Q: The target is a bacterial bAvd-like domain-containing protein, with this sequence: MNDLDIPIFKKTYELYKTFYAIRQTVPKQDRYALWQKCENMLLDIMEHIMIGGQVPKQQKLPFLEKASTEINMFRIFVRLAKDIKAIDTKKYILLQEHIDEIGRMLGGWIKSIKDGR

The starting nanobody, numbered sequentially along its chain, is: QVQLVESGGGLVQTGDSLRLSCAASGRPLSTYTMGWFRQAPGKERELVAAIWARSGATYYADFAKGRFTISRDNAKNMLYLRMSSLKPEDTAVYYCAAQGLFLNVMKEEEYKYWGQGTQVTVSS

This is the structural model for those sequences.
């Protein structure tokens, strides 16, 4: 209820949908290697954001900081996918727009927790 | 679908330790977020501890913090609850339960699969 309604989780869910739809166009040799690793990273990001929404305020920060680190790693791997031509420039830009938005939202949330103590 | 069977309950004395086990079959335990719940006579069922599927992060109710430890062994498909420093107030039927990914671990109604429960009785 509260977790699925928080804006950042909704944005992360939309990123997953976009990412999942791209899988069918990824070359087979990359699908079960690089793309699979990217999917696992994204699922971990979603879980850490979800935990951040569910646990009490004083317990949120470690999970949100882990999600922030993971989204930055995911950003790098999506760039790698473009560089090795596992995805085209159009798909790369689409994914990076989602990633940038989530990163900004995570940063704002983390800052809010640190400043609002 | 996954089937869950608890074991390890019994009668113990105040201050004792006890380990509950939950054997899962049908599906890998690692695909579920898992919880231990308890229900004392005349009380509502309450979350004791939870462990998230992917990360293995854990959550404990206030009464359980420092005394109870939730853990899992994916190779054996087992969930555990180690309880120490037991008190008469811990007397209850203990249940393991499973839910899918990205659900609210705090909401009992979001757990689809439940064991039959195992009785823990703590005497003074």
């Amino acid at each position: 209820m509260n977790d699925l309604d928080i804006p950042i989780f909704k944005k992360t869910y939309e990123l997953y949908k976009t990412f999942y739809a791209i899988r069918q166009t990824v070359p087979k040799q990359d699908r079960y290697a690089l793309w699979q690793k990217c999917e696992n990273m994204l699922l971990d990001i979603m879980e850490h954001i979800m935990i951040g929404g569910q646990v009490p305020k004083q317990q949120k920060l470690p999970f949100l900081e882990k999600a922030s680190t993971e989204i930055n790693m995911f950003r790098i791997f999506v760039r790698l996918a473009k560089d090795i031509k596992a995805i085209d420039t159009k798909k790369y830009i689409l994914l990076q727009e989602h990633i940038d938005e989530i990163g900004r939202m995570l940063g704002g949330w983390i800052k809010s927790i640190k400043d609002g103590r | 679908q996954v089937q869950l069977v608890e074991s390890g309950g019994g009668l113990v004395q105040t201050g004792d330790s006890l380990r509950l086990s939950c054997a899962a079959s049908g599906r890998p335990l690692s695909t579920y977020t898992m919880g231990w719940f308890r229900q004392a006579p005349g009380k509502e069922r309450e979350l004791v501890a939870a462990i998230w599927a992917r990360s293995g992060a854990t959550y404990y109710a206030d009464f359980a913090k420092g005394r109870f430890t939730i853990s899992r062994d994916n190779a054996k498909n087992m969930l555990y609850l180690r309880m120490s420093s037991l008190k008469p107030e811990d007397t209850a039927v203990y249940y393991c339960a499973a839910q899918g990914l990205f659900l609210n671990v705090m909401k009992e109604e979001e757990y689809k699969y439940w064991g039959q429960g195992t009785q823990v009785t703590v005497s003074s």

A: Every structure and effect on binding here is a computed prediction, not a measurement.

Q: Is the p.Trp52Tyr + p.Asn104Tyr + p.Val105Tyr design expected to keep, gain or lose binding?

A: It is likely to lose a great deal. In the starting binder, Trp52 in CDR2 rests against target Glu47 and Ile51, while Asn104 and the Val105 backbone in CDR3 engage target Gln54. With the tyrosines there is no reliable placement, so no replacement can be singled out. The start remains the working design.

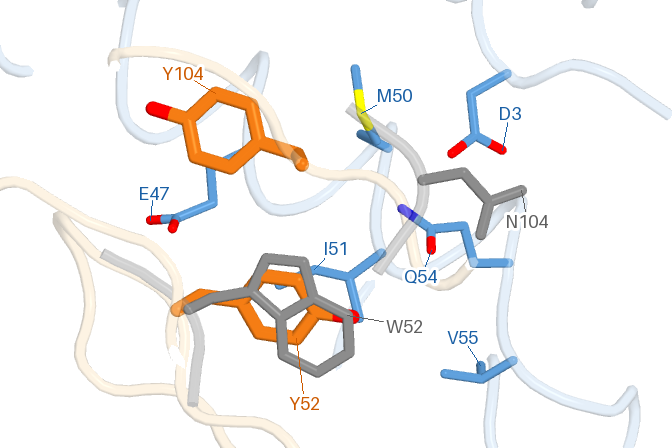
Replacements p.Trp52Tyr + p.Asn104Tyr near target Glu47, Ile51 and Gln54, with old side chains gray, new ones orange and target residues blue. Each close-up shows one of several predicted models, with close polar atoms joined by dashes; the text goes by what most predictions agree on, which may be fewer bonds.

Q: How does p.Arg54Thr + p.Leu103Arg stack up against the working design?

A: Behind it, by prediction. Binder Arg54 forms a salt bridge with target Asp44 and a hydrogen bond to the Asn40 backbone. The shorter threonine gives up both, though it still meets target Leu43 and Glu47. Binder Phe102 also slips off Glu47. Arg103 keeps leucine's backbone hydrogen bond to target Gln54.

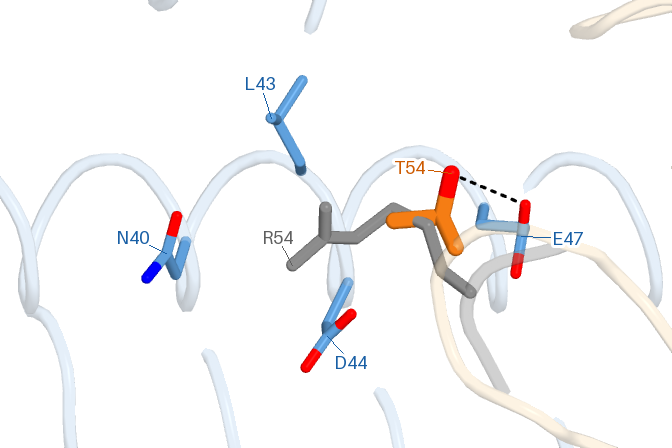
Replacement p.Arg54Thr beside target Asn40, Leu43, Asp44 and Glu47.

Q: Is p.Arg54Leu + p.Ser55Tyr bad news for binding?

A: Yes, predicted binding suffers badly. Binder Ser55 hydrogen-bonds to target Glu47 through both backbone and side chain, and lies against His48. Tyrosine may be too large there, and leucine cannot make arginine's salt bridge, but the complex is too uncertain to separate these effects.

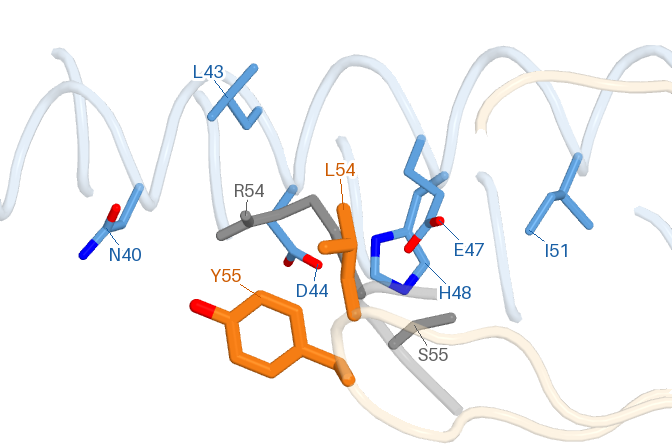
Replacements p.Arg54Leu + p.Ser55Tyr near target Asp44, Glu47 and His48.

Q: Is the binder improved by p.Phe102Leu + p.Leu103Phe + p.Val105Ile?

A: It appears not; predicted binding worsens. Binder Phe102 covers target Leu43, Met46, Glu47 and Met50, a largely hydrophobic helical patch. Leucine only grazes Phe9 and Met50. The other replacements keep their backbone bonds to target Gln54, so losing the broad ring is the likeliest cause.

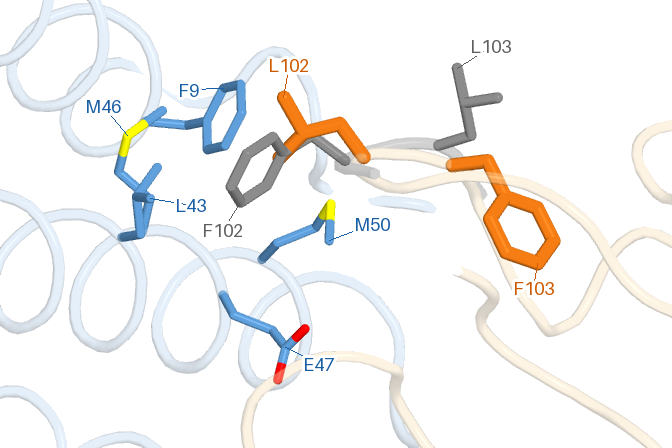
Replacements p.Phe102Leu + p.Leu103Phe near target Phe9, Met46 and Met50.

Q: Would p.Arg54Asn + p.Ser55His + p.Tyr59Trp tighten or loosen the grip?

A: Loosen it sharply, in the prediction. The design removes the salt bridge, enlarges the serine next to target Glu47 and alters binder Tyr59, which leans on target Pro56. No trustworthy arrangement emerges to show which matters most.

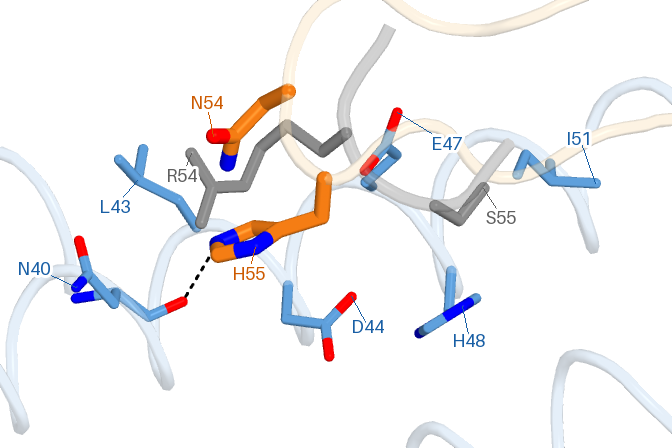
Replacements p.Arg54Asn + p.Ser55His near target Asp44, Glu47 and His48.

Q: Does p.Arg54Ile + p.Leu103Arg represent an improvement in binding?

A: Yes, a predicted improvement, and it becomes the working design. Binder Ile54 lies against target Leu43, Asp44 and Glu47 and keeps the backbone bond to Glu47, so the salt bridge is dispensable. Arg103 still bonds to target Gln54 through its backbone. The earlier threonine design also carries Arg103, so the gap between them comes from position 54, where isoleucine's larger nonpolar surface probably covers the helix better.

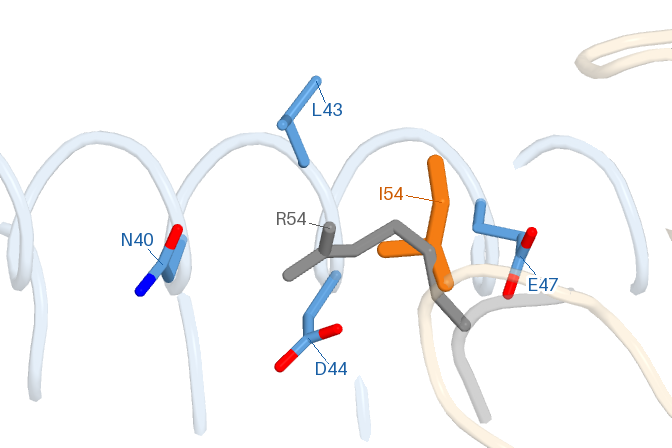
Replacement p.Arg54Ile beside target Asn40, Leu43, Asp44 and Glu47.

Q: Should p.Phe102Leu + p.Met106Asp keep, gain or lose binding?

A: Expect a heavy loss. In the working design, binder Phe102 nestles against target Phe9, Met46 and Met50, and binder Met106 against target Gln54. Shrinking one and charging the other plausibly weakens CDR3's hold, though the new contacts cannot be read reliably.

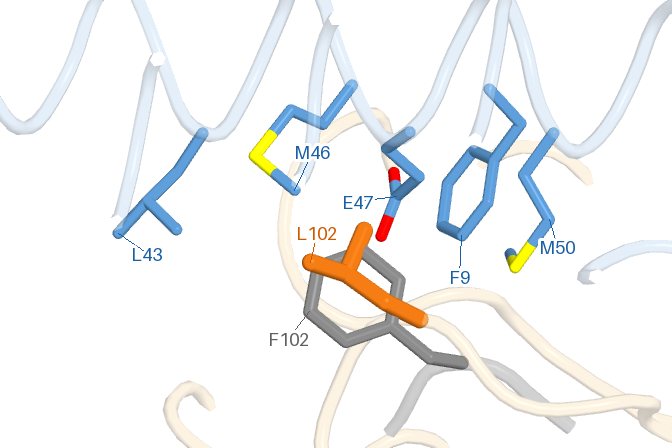
Replacement p.Phe102Leu near target Phe9, Met46 and Met50.

Q: Where does p.Ile54Val + p.Asn104Ser stand against the working design?

A: It is predicted to fall behind. Valine reaches the same target residues as isoleucine, with less surface to bury. Binder Ser104 trades asparagine's contact with target Gln54 for a hydrogen bond to Asp3, and binder Met106 also leaves Gln54. Either replacement could be responsible.

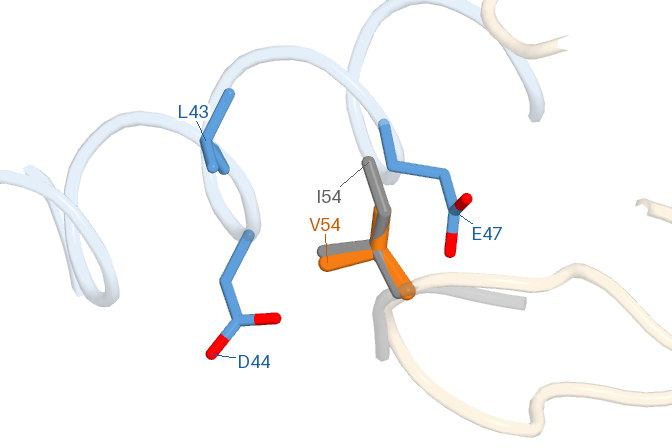
Replacement p.Ile54Val beside target Leu43, Asp44 and Glu47.

Q: Does p.Trp52Val + p.Ala53Lys spell trouble for binding?

A: Yes, modelled binding suffers. Binder Val52 still meets target Glu47 and Ile51. Lys53 gains a backbone bond to Glu47, which alanine only brushes, and binder Ser55 gains a hydrogen bond to target His48. These contacts do not explain the decline, although valine offers much less surface than tryptophan.

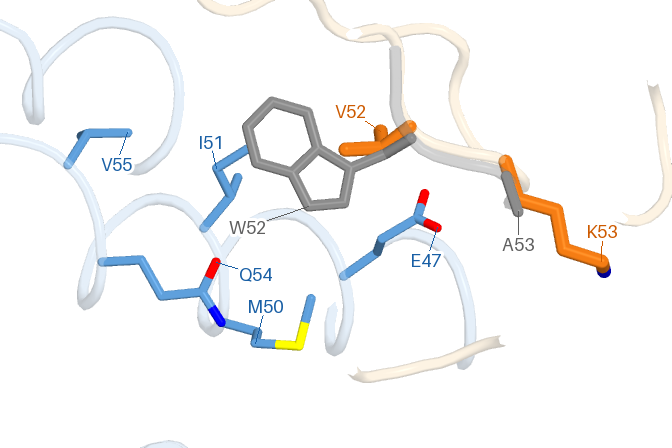
Replacements p.Trp52Val + p.Ala53Lys near target Glu47 and Ile51.

Q: Do p.Ala53Gly + p.Ile54Thr make a better binder?

A: It appears not; predicted binding worsens greatly. Binder Gly53 has no lasting contact, and Thr54 merely skims target Asp44 and Glu47, losing Leu43 and the backbone bond. Threonine again looks a poor substitute for isoleucine, though glycine's flexibility may contribute.

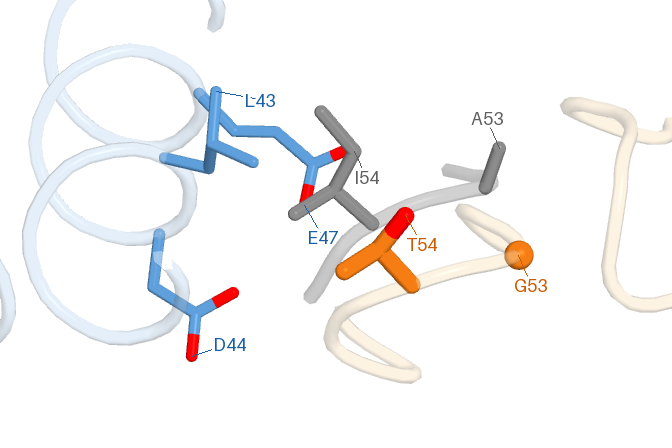
Replacements p.Ala53Gly + p.Ile54Thr near target Leu43, Asp44 and Glu47.

Q: Would the grip be tighter or looser with p.Ser55Phe + p.Ala57Arg?

A: Much looser, as modelled. Phenylalanine lacks the hydroxyl that binder Ser55 offers target Glu47, and arginine brings length and charge where binder Ala57 sits against target Phe63. Crowding is plausible, but the binder finds no dependable position to confirm it.

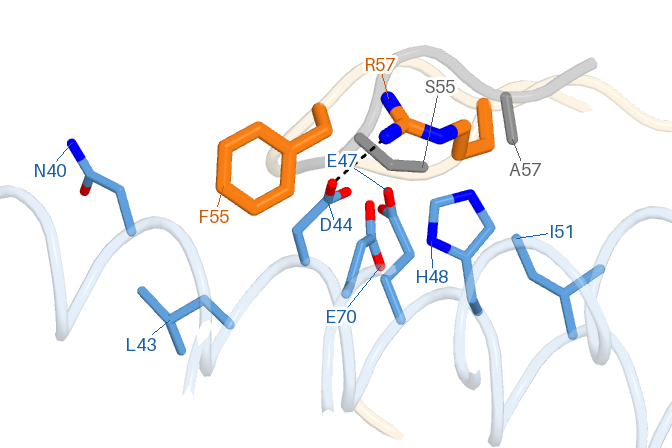
Replacements p.Ser55Phe + p.Ala57Arg near target Glu47, His48 and Ile51.

Q: Is p.Ser55Asp + p.Tyr59Trp + p.Phe102Leu an improvement?

A: No, a large predicted regression, with the docking unresolved. Aspartate could repel target Glu47, tryptophan may disturb binder Tyr59's fit against target Val55, Pro56 and Gln59, and leucine again removes the ring from the methionine patch. Their shares are unknown.

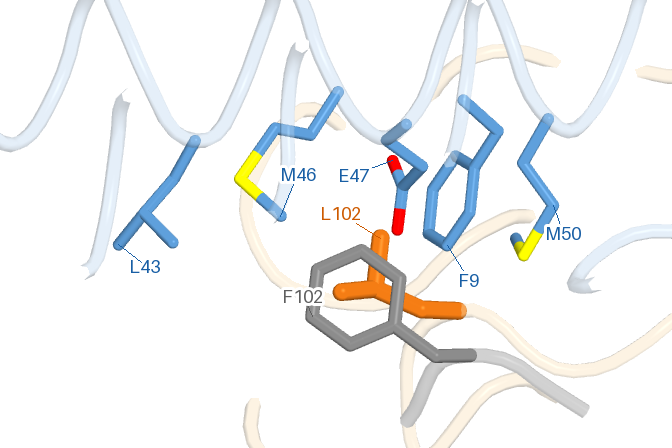
Replacement p.Phe102Leu near target Phe9, Met46 and Met50, with the variant overlaid on the earlier design's pose.

Q: Is p.Ala53Phe + p.Ala57Tyr likely to keep, gain or lose binding?

A: Likely to lose much of it. These binder alanines sit by target Glu47 and Phe63, respectively. Aromatic rings may need more room than CDR2 has here, though no credible complex forms to show a clash.

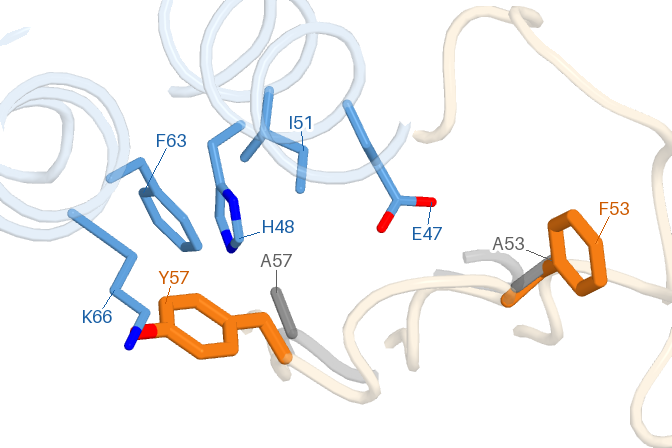
Replacements p.Ala53Phe + p.Ala57Tyr near target Glu47, His48 and Phe63.

Q: How does p.Tyr59Met + p.Phe102Ala compare with the working design?

A: Far behind it, by prediction. Binder Met59 retains only target Val55, and Ala102 loses its hold on the target altogether. Binder Asn104, Val105 and Met106 all let go of target Gln54, suggesting that Phe102 anchors the surrounding loop, although Tyr59 changes too.

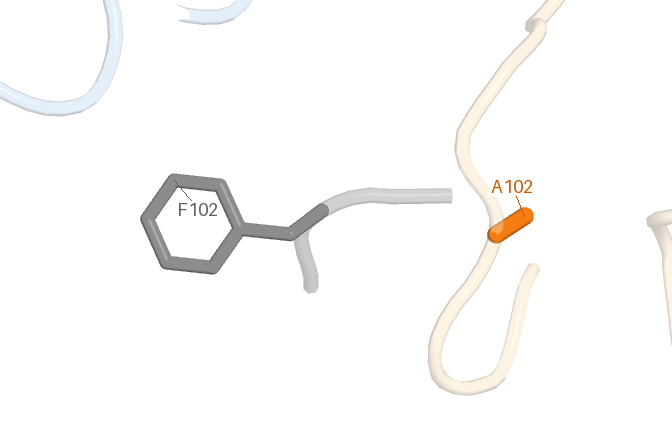
Replacement p.Phe102Ala, with the old binder overlaid on the new pose and no target residue near enough to draw.

Q: Is binding hurt by p.Ile54Phe + p.Tyr59Ser + p.Met106Leu?

A: Yes, predicted binding suffers severely. Phenylalanine may not fit isoleucine's seat on target Leu43, Asp44 and Glu47. Serine removes the ring next to target Pro56, and leucine reshapes the contact with target Gln54. The placement is too doubtful to assign blame.

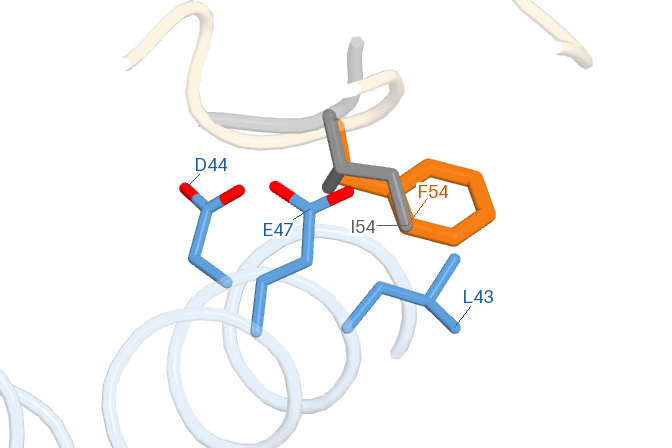
Replacement p.Ile54Phe beside target Leu43, Asp44 and Glu47.

Q: Is the binder improved by p.Thr31Asp + p.Ser55Thr?

A: It appears so in the prediction, and both replacements join the working design. Binder Thr55 preserves serine's hydrogen bonds to target Glu47 and also presses against Asp44, Glu47 and His48. An added methyl group probably fills space without sacrificing the hydroxyl. Position 31 in CDR1 has no persistent contact before or after, but an indirect contribution remains possible.

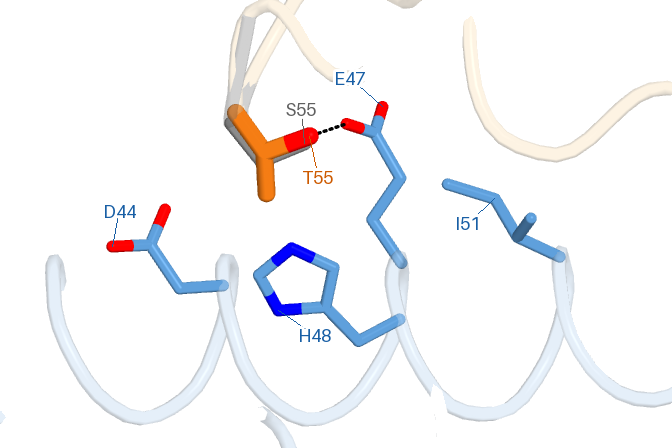
Replacement p.Ser55Thr beside target Asp44, Glu47, His48 and Ile51.

Q: Would p.Thr33Ser + p.Ala53Gly + p.Lys112Asp tighten or loosen the grip?

A: Tighten it, as computed, and all three are kept. Binder positions 33 and 53 only brush target Glu47 before and after, and position 112 stays out of contact. Elsewhere, binder Trp52 gains a hydrogen bond to target Gln54, while binder Tyr59 leaves target Val55, Pro56 and Gln59. The smaller side chains may let CDR2 settle differently. Glycine's acceptability here also points toward Thr54 as the problem in their earlier pairing.

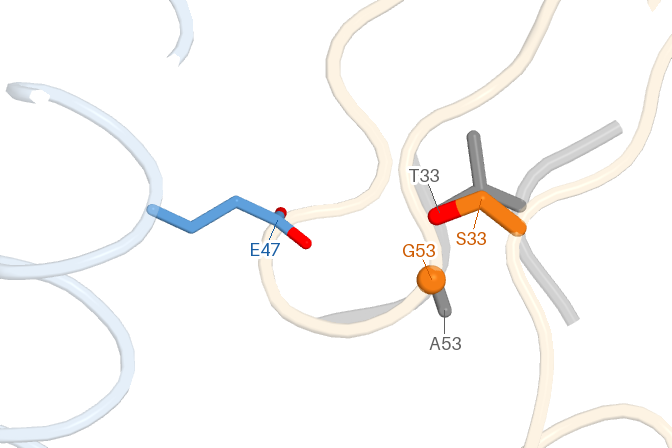
Replacements p.Thr33Ser + p.Ala53Gly near target Glu47.

Q: Which design is best overall?

A: That last one, with a confidently modelled interface and far better predicted binding than the start. It carries p.Thr31Asp + p.Thr33Ser + p.Ala53Gly + p.Arg54Ile + p.Ser55Thr + p.Leu103Arg + p.Lys112Asp: QVQLVESGGGLVQTGDSLRLSCAASGRPLSDYSMGWFRQAPGKERELVAAIWGITGATYYADFAKGRFTISRDNAKNMLYLRMSSLKPEDTAVYYCAAQGLFRNVMKEEEYDYWGQGTQVTVSS

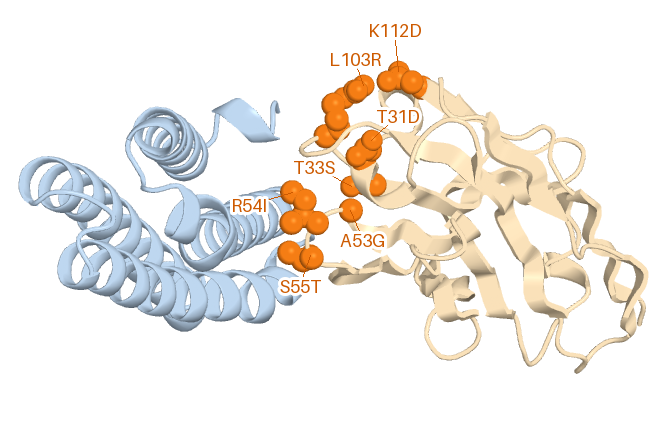
The final complex, with the target pale blue, the binder pale orange and side chains differing from the start as orange spheres.

Q: What does this target want from a binder?

A: The predictions favor close coverage of the helix around target Glu47. In CDR2, that means a broad Trp52 against target Glu47, Ile51 and Val55, hydrogen-bonding to Gln54; a nonpolar Ile54 over target Leu43, Asp44 and Glu47; and a compact, hydroxyl-bearing Thr55 bonded to Glu47.

In CDR3, they favor aromatic Phe102 on target Phe9, Leu43, Met46, Glu47 and Met50. Binder position 103 bonds to target Gln54 through its backbone and accepts varied side chains. Polar Asn104 reaches target Asp3 and Gln54, and Met106 rests on target Val55.

They disfavor shrinking binder Trp52 or Phe102, threonine at 54, bulk at 53, 55 or 57, and negative charge at 55. Because the replacements all come in groups, these are patterns across designs rather than individual verdicts.